Researcher: A loop phenylalanine stands out at this site on a bacterial thioredoxin family protein.

The target reads: MKVTIQYFEGCPHWRIADARLRSVLRDLSRNDVHVSLELIESPDHAARVGFHGSPTVLVDGRDPFATGAEPGGMTCRVYATEEGRQGAPTEAQLRTLFTDDKVRNPPN

The starting nanobody, numbered sequentially, reads: DVQLVESGGGLVQAGGSLRVSCAASGRISSVIIMGWFRQAPGKEREFVAAINRIVGSTYYADSVKGRFTISRDSAKNTVYLQMNSLKPEDTAVYYCAARNTGELKGAGDPSKYDYWGQGTQVTVSS

The two are predicted to dock like this:
Amino acid sequence: MKVTIQYFEGCPHWRIADARLRSVLRDLSRNDVHVSLELIESPDHAARVGFHGSPTVLVDGRDPFATGAEPGGMTCRVYATEEGRQGAPTEAQLRTLFTDDKVRNPPN
Amino acid sequence: DVQLVESGGGLVQAGGSLRVSCAASGRISSVIIMGWFRQAPGKEREFVAAINRIVGSTYYADSVKGRFTISRDSAKNTVYLQMNSLKPEDTAVYYCAARNTGELKGAGDPSKYDYWGQGTQVTVSS
Repeated sequence: MKVTIQYFEGCPHWRIADARLRSVLRDLSRNDVHVSLELIESPDHAARVGFHGSPTVLVDGRDPFATGAEPGGMTCRVYATEEGRQGAPTEAQLRTLFTDDKVRNPPN
Repeated sequence: DVQLVESGGGLVQAGGSLRVSCAASGRISSVIIMGWFRQAPGKEREFVAAINRIVGSTYYADSVKGRFTISRDSAKNTVYLQMNSLKPEDTAVYYCAARNTGELKGAGDPSKYDYWGQGTQVTVSS
């Protein structure tokens, strides 16, 4: 499983997202998950990859937090969370994505 | 590689309450919206309720709004449908379904759901 954090330098909340994600994966013993960072360098780059704003978390190329209302482009992304609006997903939201994933322990 | 298992169906008197559950397993990262649909004999499958499992937002069909509540237990990868003030017209097989997207447009359309449970019977006697 590959997880990519997409960001641009104008929105530093990717550091919070990165730290939260790594803490959650460690707590769940998800050593099978590879986390990488992708710097979005320009509006053309953002358009090419369909960037939903900084930070974006992709799980195997899909954005599990996308609701269809994202403005996209070189923007700071806002997440609706149980704790209010934040610049990154909460640990609880991230934990919900990776708990009981059978890919880690396949039946055969 | 996602399994959905419904439980909690049964027989209940009109005006009564019942809670059905749907447990998700497998590739949980692909289970973003979980929803309930129902199908009575001779009718088309109709939307009941949905929840975005990640952000917690909820959506209801007009016919159940105010009577049914969808909720989640993220630690168990389970969603619940609490059905109160049940009527005979609520009698149906209730199906759990899931989408791999958080986009709410199309949440009421069964063709937009990627995974389906086998259903649980809810019967409301008059």

Modeller: All structures and binding effects here are computed estimates, untested by experiment. Every replacement is in the nanobody, and the partners it contacts belong to the target.

Researcher: Say we change arginine 27 to leucine, isoleucine 28 to tyrosine and leucine 104 to tyrosine. Arg27 salt-bridges Asp60, Ile28 rests against Asp100, and Leu104 grazes Thr67. Gain, loss or no real change?

Modeller: A large predicted loss, with no reliable pose. Leucine cannot form the salt bridge, which may contribute.

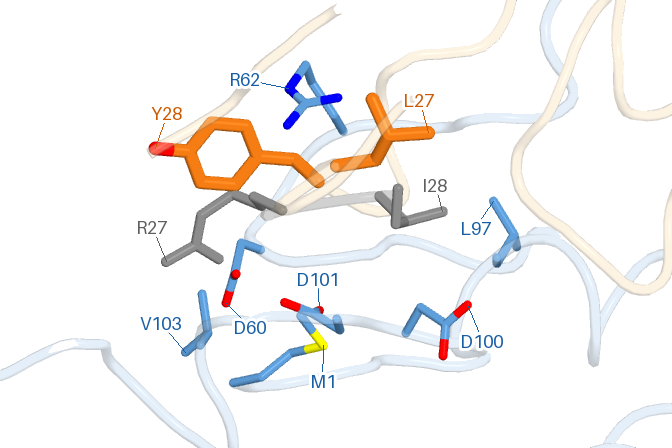
Arginine 27 to leucine and isoleucine 28 to tyrosine, overlaid near Asp60 and Asp100, with old side chains gray, new ones orange and target residues blue. Dashes in these pictures mark polar contacts in a single prediction; the description keeps to bonds found in a majority of the models.

Researcher: Arg53 hydrogen-bonds to Thr96's backbone, while Ile54 contacts Phe65, Gln93, Thr96 and Leu97. Do arginine 53 to leucine and isoleucine 54 to leucine make a poorer binder?

Modeller: Yes, predicted to be far poorer. Its placement is uncertain, and either replacement could be responsible.

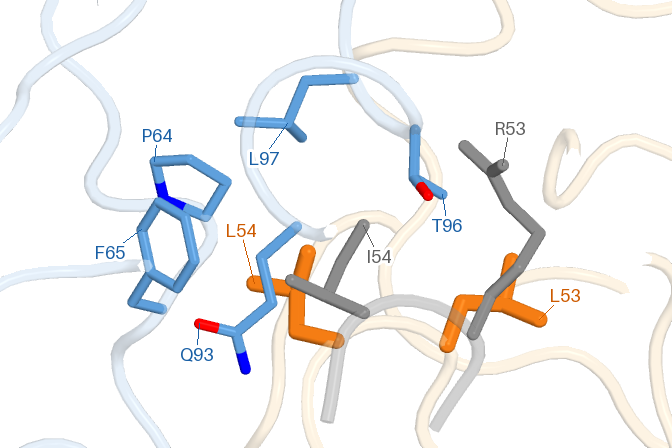
Arginine 53 and isoleucine 54 to leucine, overlaid near Phe65 and Thr96.

Researcher: Ile32 lies against Pro64. How do isoleucine 32 to valine and arginine 53 to histidine affect the favourability of binding?

Modeller: It drops sharply in the prediction, without a dependable pose. Both shorter side chains may fall short of their partners.

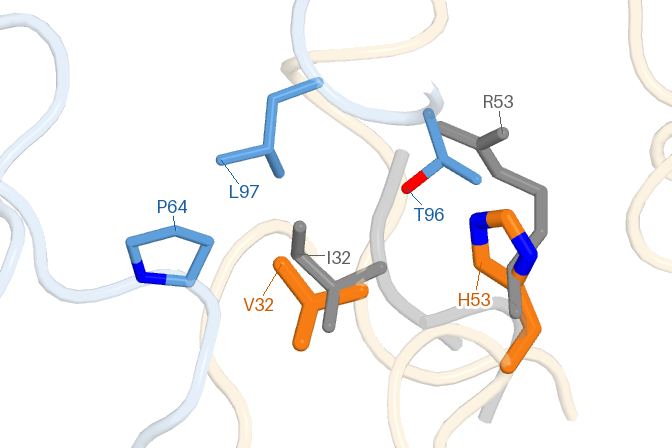
Isoleucine 32 to valine and arginine 53 to histidine, near Pro64 and Thr96.

Researcher: Does arginine 53 to leucine alone, facing Thr96, help or hurt?

Modeller: It hurts predicted binding badly, leaving no convincing complex. Arginine's long reach and hydrogen bond probably matter.

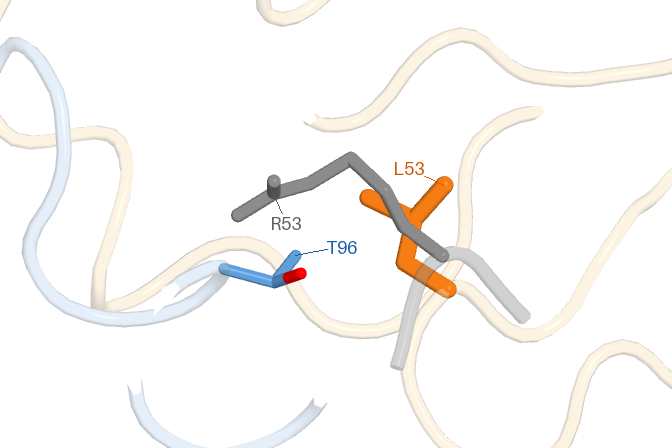
Arginine 53 to leucine, overlaid beside Thr96.

Researcher: Asn52 has no steady partner, Ile54 sits against Phe65 and its neighbours, and Leu104 brushes Thr67. Are asparagine 52 to histidine, isoleucine 54 to proline and leucine 104 to isoleucine worth keeping?

Modeller: Yes, predicted binding improves, making this the current lead. His52 hydrogen-bonds to the backbones of Pro64 and Ala66, and joins Pro54 and Val55 against Phe65. Pro54 also meets Pro64 and Leu97. Ile104 pairs backbones with Thr67, though the binder's Glu103 loses contact there. A closer grip on this loop may explain the shared gain.

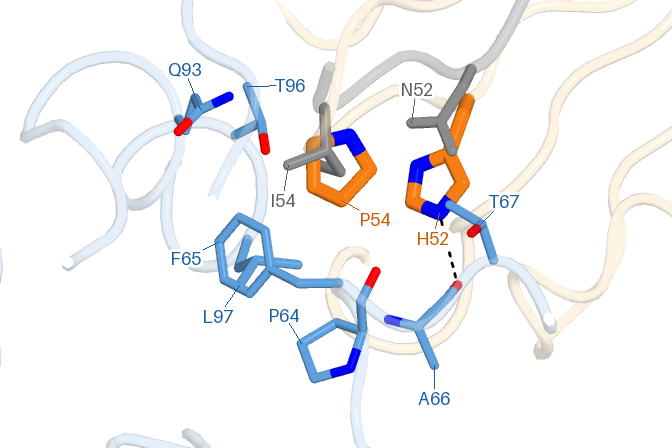
Asparagine 52 to histidine and isoleucine 54 to proline, around Pro64, Phe65 and Ala66.

Researcher: Ser29 skims Met1, Val59 and Leu97, while Pro54 and Val55 touch Phe65. How would serine 29 to valine, proline 54 to tyrosine and valine 55 to tryptophan change engagement?

Modeller: Modelled engagement weakens greatly, and the pose is unresolved. Two large rings may crowd Phe65.

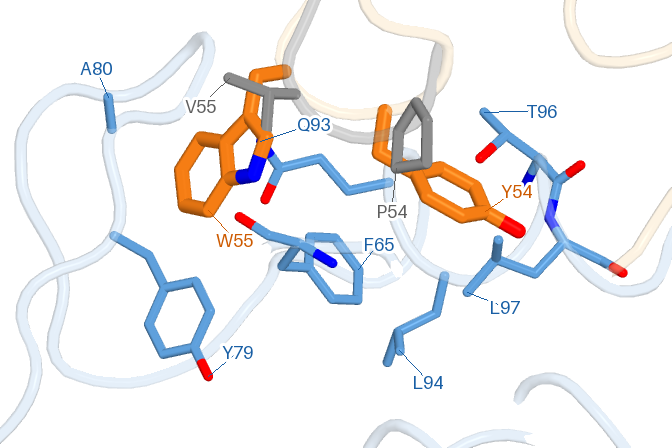
Proline 54 to tyrosine and valine 55 to tryptophan, overlaid around Phe65.

Researcher: Say we change isoleucine 104 to tyrosine, opposite Thr67. Gain, loss or neither?

Modeller: No real predicted change, so Ile104 stays. Tyrosine keeps both the packing and the backbone bond, which may explain the tolerance, though Pro54 slips off Pro64.

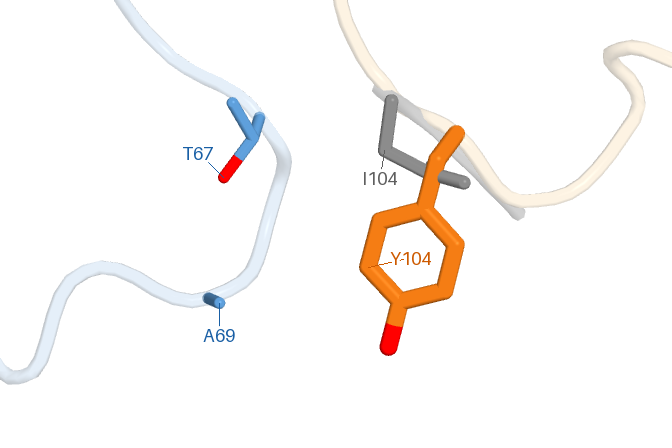
Isoleucine 104 to tyrosine, beside Thr67 and Ala69.

Researcher: Arg53 holds Thr96, and Val55 touches Phe65. Do arginine 53 to asparagine and valine 55 to tyrosine give a poorer binder?

Modeller: Yes, far poorer by prediction, with no trustworthy placement. Asparagine is polar but perhaps too short, and tyrosine's bulk may also interfere.

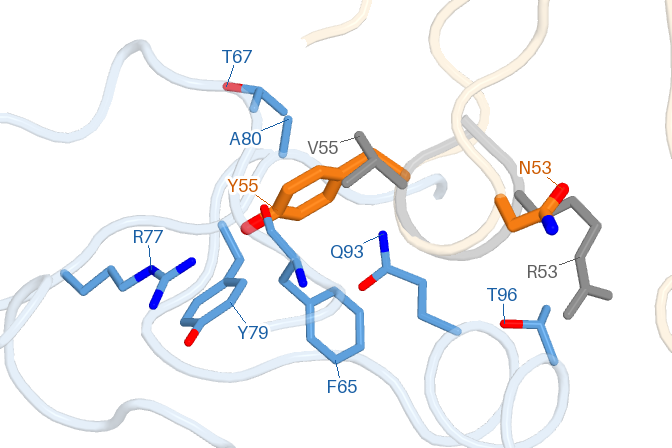
Arginine 53 to asparagine and valine 55 to tyrosine, overlaid near Thr96 and Phe65.

Researcher: Ser29 lies lightly on Leu97, Asn100 on Arg62, and Gly102 on Ala66 and Thr67. How do serine 29 to lysine, asparagine 100 to tyrosine and glycine 102 to aspartate affect binding?

Modeller: Its computed favourability falls steeply. All three add bulk, but without a credible pose the cause is unclear.

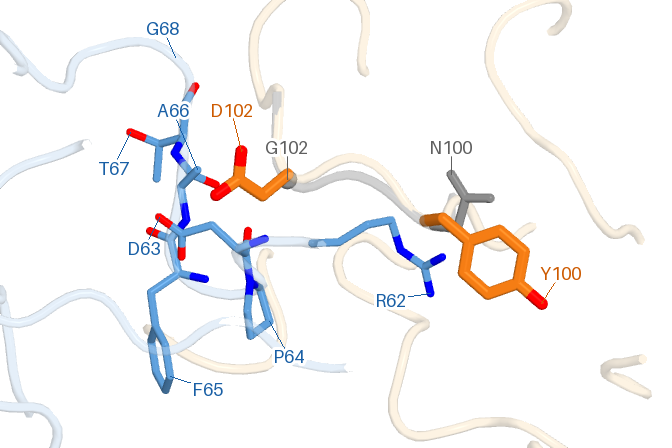
Asparagine 100 to tyrosine and glycine 102 to aspartate, overlaid near Arg62 and Ala66.

Researcher: Pro54 nestles against Pro64, Phe65 and Leu97, and Gly102 grazes Ala66. Do proline 54 to leucine and glycine 102 to aspartate help or hurt?

Modeller: They hurt predicted binding greatly, despite extra contacts. Leu54 adds Thr96 and a backbone bond to Gln93, while Asp102 meets Asp63 and Ala66. Repulsion between the aspartates or lost proline rigidity could be the cost.

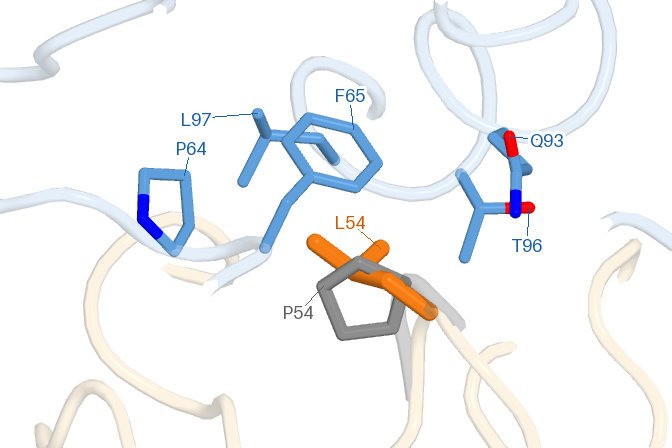
Proline 54 to leucine, among Pro64, Phe65, Thr96 and Leu97.

Researcher: Gly102 skims Ala66, and Ile104 pairs with Thr67. Are glycine 102 to proline and isoleucine 104 to glutamate worth adopting?

Modeller: No, predicted binding declines. Pro102 contacts Pro64 and Ala66, and Glu104 keeps the Thr67 interactions, so the contacts don't explain it.

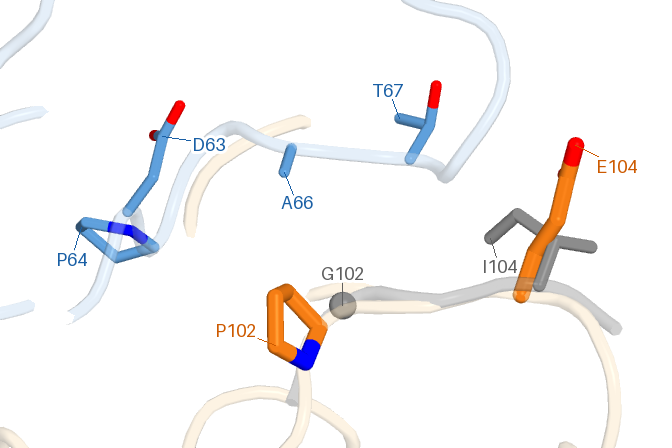
Glycine 102 to proline and isoleucine 104 to glutamate, near Pro64, Ala66 and Thr67.

Researcher: Ser30 only brushes Arg62. How would serine 30 to phenylalanine change engagement?

Modeller: Modelled engagement is about the same, so serine stays. The ring hardly reaches Arg62 either, and His52 loses its bond to Pro64.

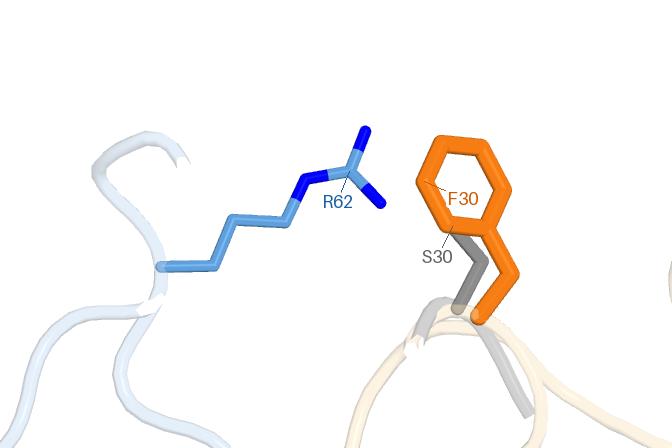
Serine 30 to phenylalanine, beside Arg62.

Researcher: Say we change isoleucine 28 to methionine and glutamate 103 to aspartate. Ile28 now grazes Thr96, Leu97 and Thr99, and Glu103 grazes Ala66 through Gly68. Gain or loss?

Modeller: A predicted gain, and this becomes the current lead. Met28 settles against Thr99, Asp103 remains peripheral, and Pro54 leaves Pro64. Flexible methionine may fit better, though its effect isn't isolated.

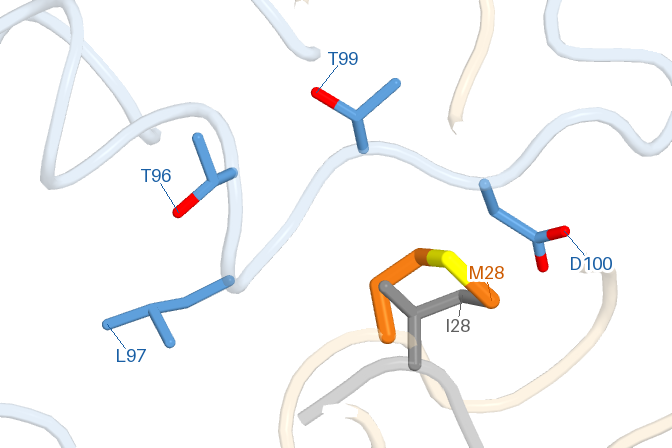
Isoleucine 28 to methionine, near Leu97 and Thr99.

Researcher: With Met28 against Thr99, is the methionine 28 to threonine variant a poorer binder?

Modeller: Yes, much poorer in the model. Thr28 hydrogen-bonds to Thr99's backbone and Pro54 regains Pro64, but Ser29 loses its backbone bond with Leu97, and Arg53 its packing on Thr96. The short, branched side chain may unsettle neighbouring contacts.

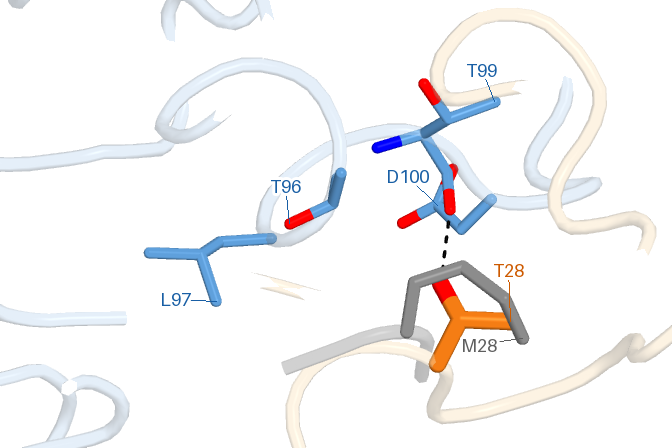
Methionine 28 to threonine, near Thr96, Leu97 and Thr99.

Researcher: Ile32 covers Pro64, and Gly102 skims Ala66 and Thr67. How do isoleucine 32 to asparagine and glycine 102 to asparagine affect binding?

Modeller: Predicted favourability plunges, and no pose is reliable. A polar amide probably suits Pro64's nonpolar ring poorly, and position 102 may need glycine's flexibility.

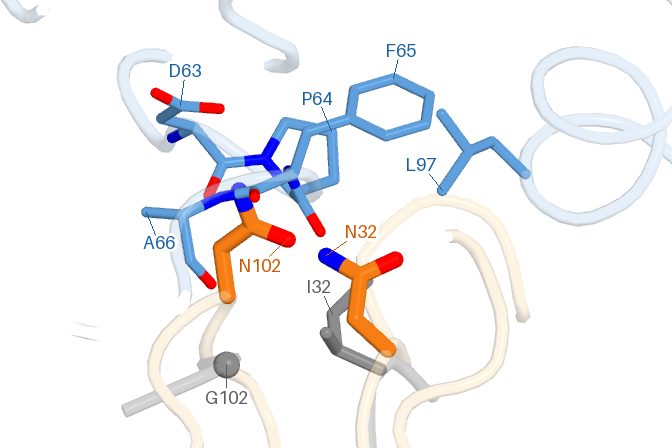
Isoleucine 32 and glycine 102 to asparagine, overlaid near Pro64 and Ala66.

Researcher: Gly26 brushes Asp100 and Lys102, Ser29 pairs backbones with Leu97, and Gly102 grazes Ala66. Do glycine 26 to tyrosine, serine 29 to leucine and glycine 102 to histidine help or hurt?

Modeller: They hurt predicted binding severely, leaving placement uncertain. Larger side chains may obstruct close backbone approach.

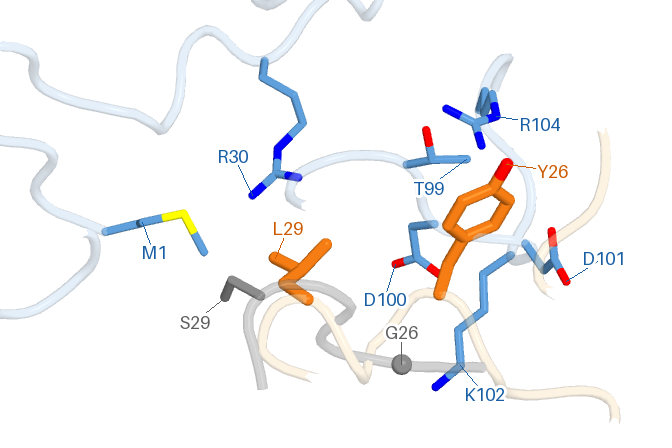
Glycine 26 to tyrosine and serine 29 to leucine, overlaid near Met1 and Asp100.

Researcher: The binder's Asn100 scarcely reaches Arg62. Is asparagine 100 to glutamine worth keeping?

Modeller: Yes, predicted binding improves, and it becomes the current lead. Gln100 hydrogen-bonds to Arg62, presumably because one extra methylene brings its amide within range.

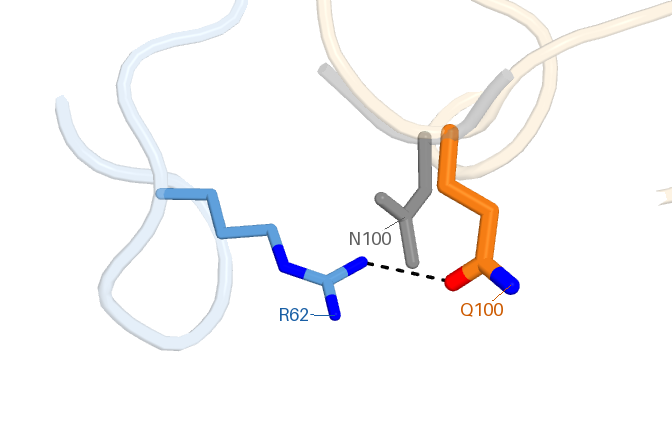
Asparagine 100 to glutamine, beside Arg62.

Researcher: Arg27 salt-bridges Asp60, Ser29 contacts Val59 and Leu97, and Pro54 meets Phe65, Gln93 and Leu97. How would arginine 27 to lysine, serine 29 to arginine and proline 54 to leucine change engagement?

Modeller: Modelled engagement weakens greatly. Lys27 loses the salt bridge. Arg29 bridges Asp60 and Asp100, but gives up the Leu97 backbone bond and approaches the target's Arg30. Leu54 adds Pro64 and Thr96 but loses Gln93. Charge repulsion and lost anchors may outweigh the additions.

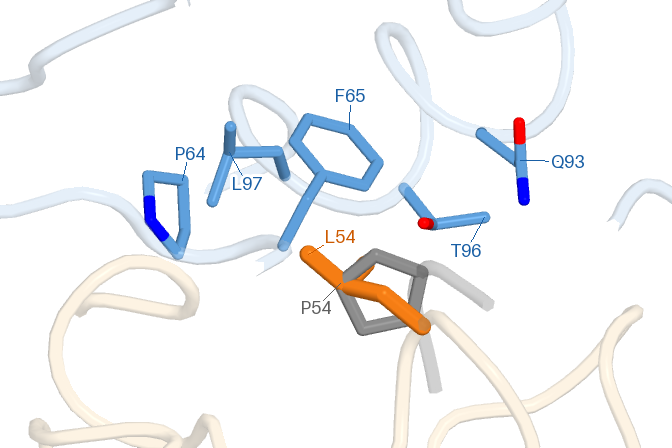
Proline 54 to leucine, among Pro64, Phe65, Thr96 and Leu97.

Researcher: Which design is best overall?

Modeller: The one carrying Met28, His52, Pro54, Gln100, Asp103 and Ile104. It is predicted to bind far better than the start, with a confidently modelled interface.

Its sequence is: DVQLVESGGGLVQAGGSLRVSCAASGRMSSVIIMGWFRQAPGKEREFVAAIHRPVGSTYYADSVKGRFTISRDSAKNTVYLQMNSLKPEDTAVYYCAARQTGDIKGAGDPSKYDYWGQGTQVTVSS

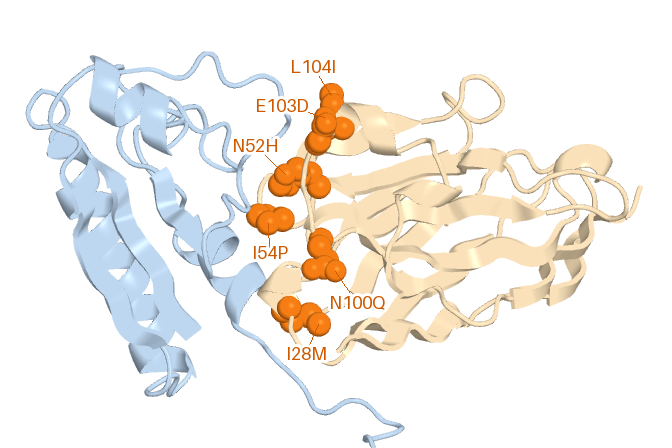
The final complex, with the target pale blue, the binder pale orange and changed side chains as orange spheres.

Researcher: What does this target want from a binder?

Modeller: The predictions favor His52 and compact, nonpolar Pro54 and Val55 around the target's Phe65, with hydrophobic Ile32 on Pro64. They favor long side chains that reach their partners: Arg27 to Asp60, Met28 to Leu97 and Thr99, Arg53 to Thr96, and Gln100 to Arg62. Framework Gln3 and Asn77 add hydrogen bonds to the target's Arg104 and Thr99. Binder position 104 bonds through its backbone and accepts isoleucine or tyrosine.

They disfavor leucine at 53 and threonine at 28. Enlarging Gly26, Ser29, Pro54, Val55 or Gly102 also looks risky, although that evidence comes only from combined replacements.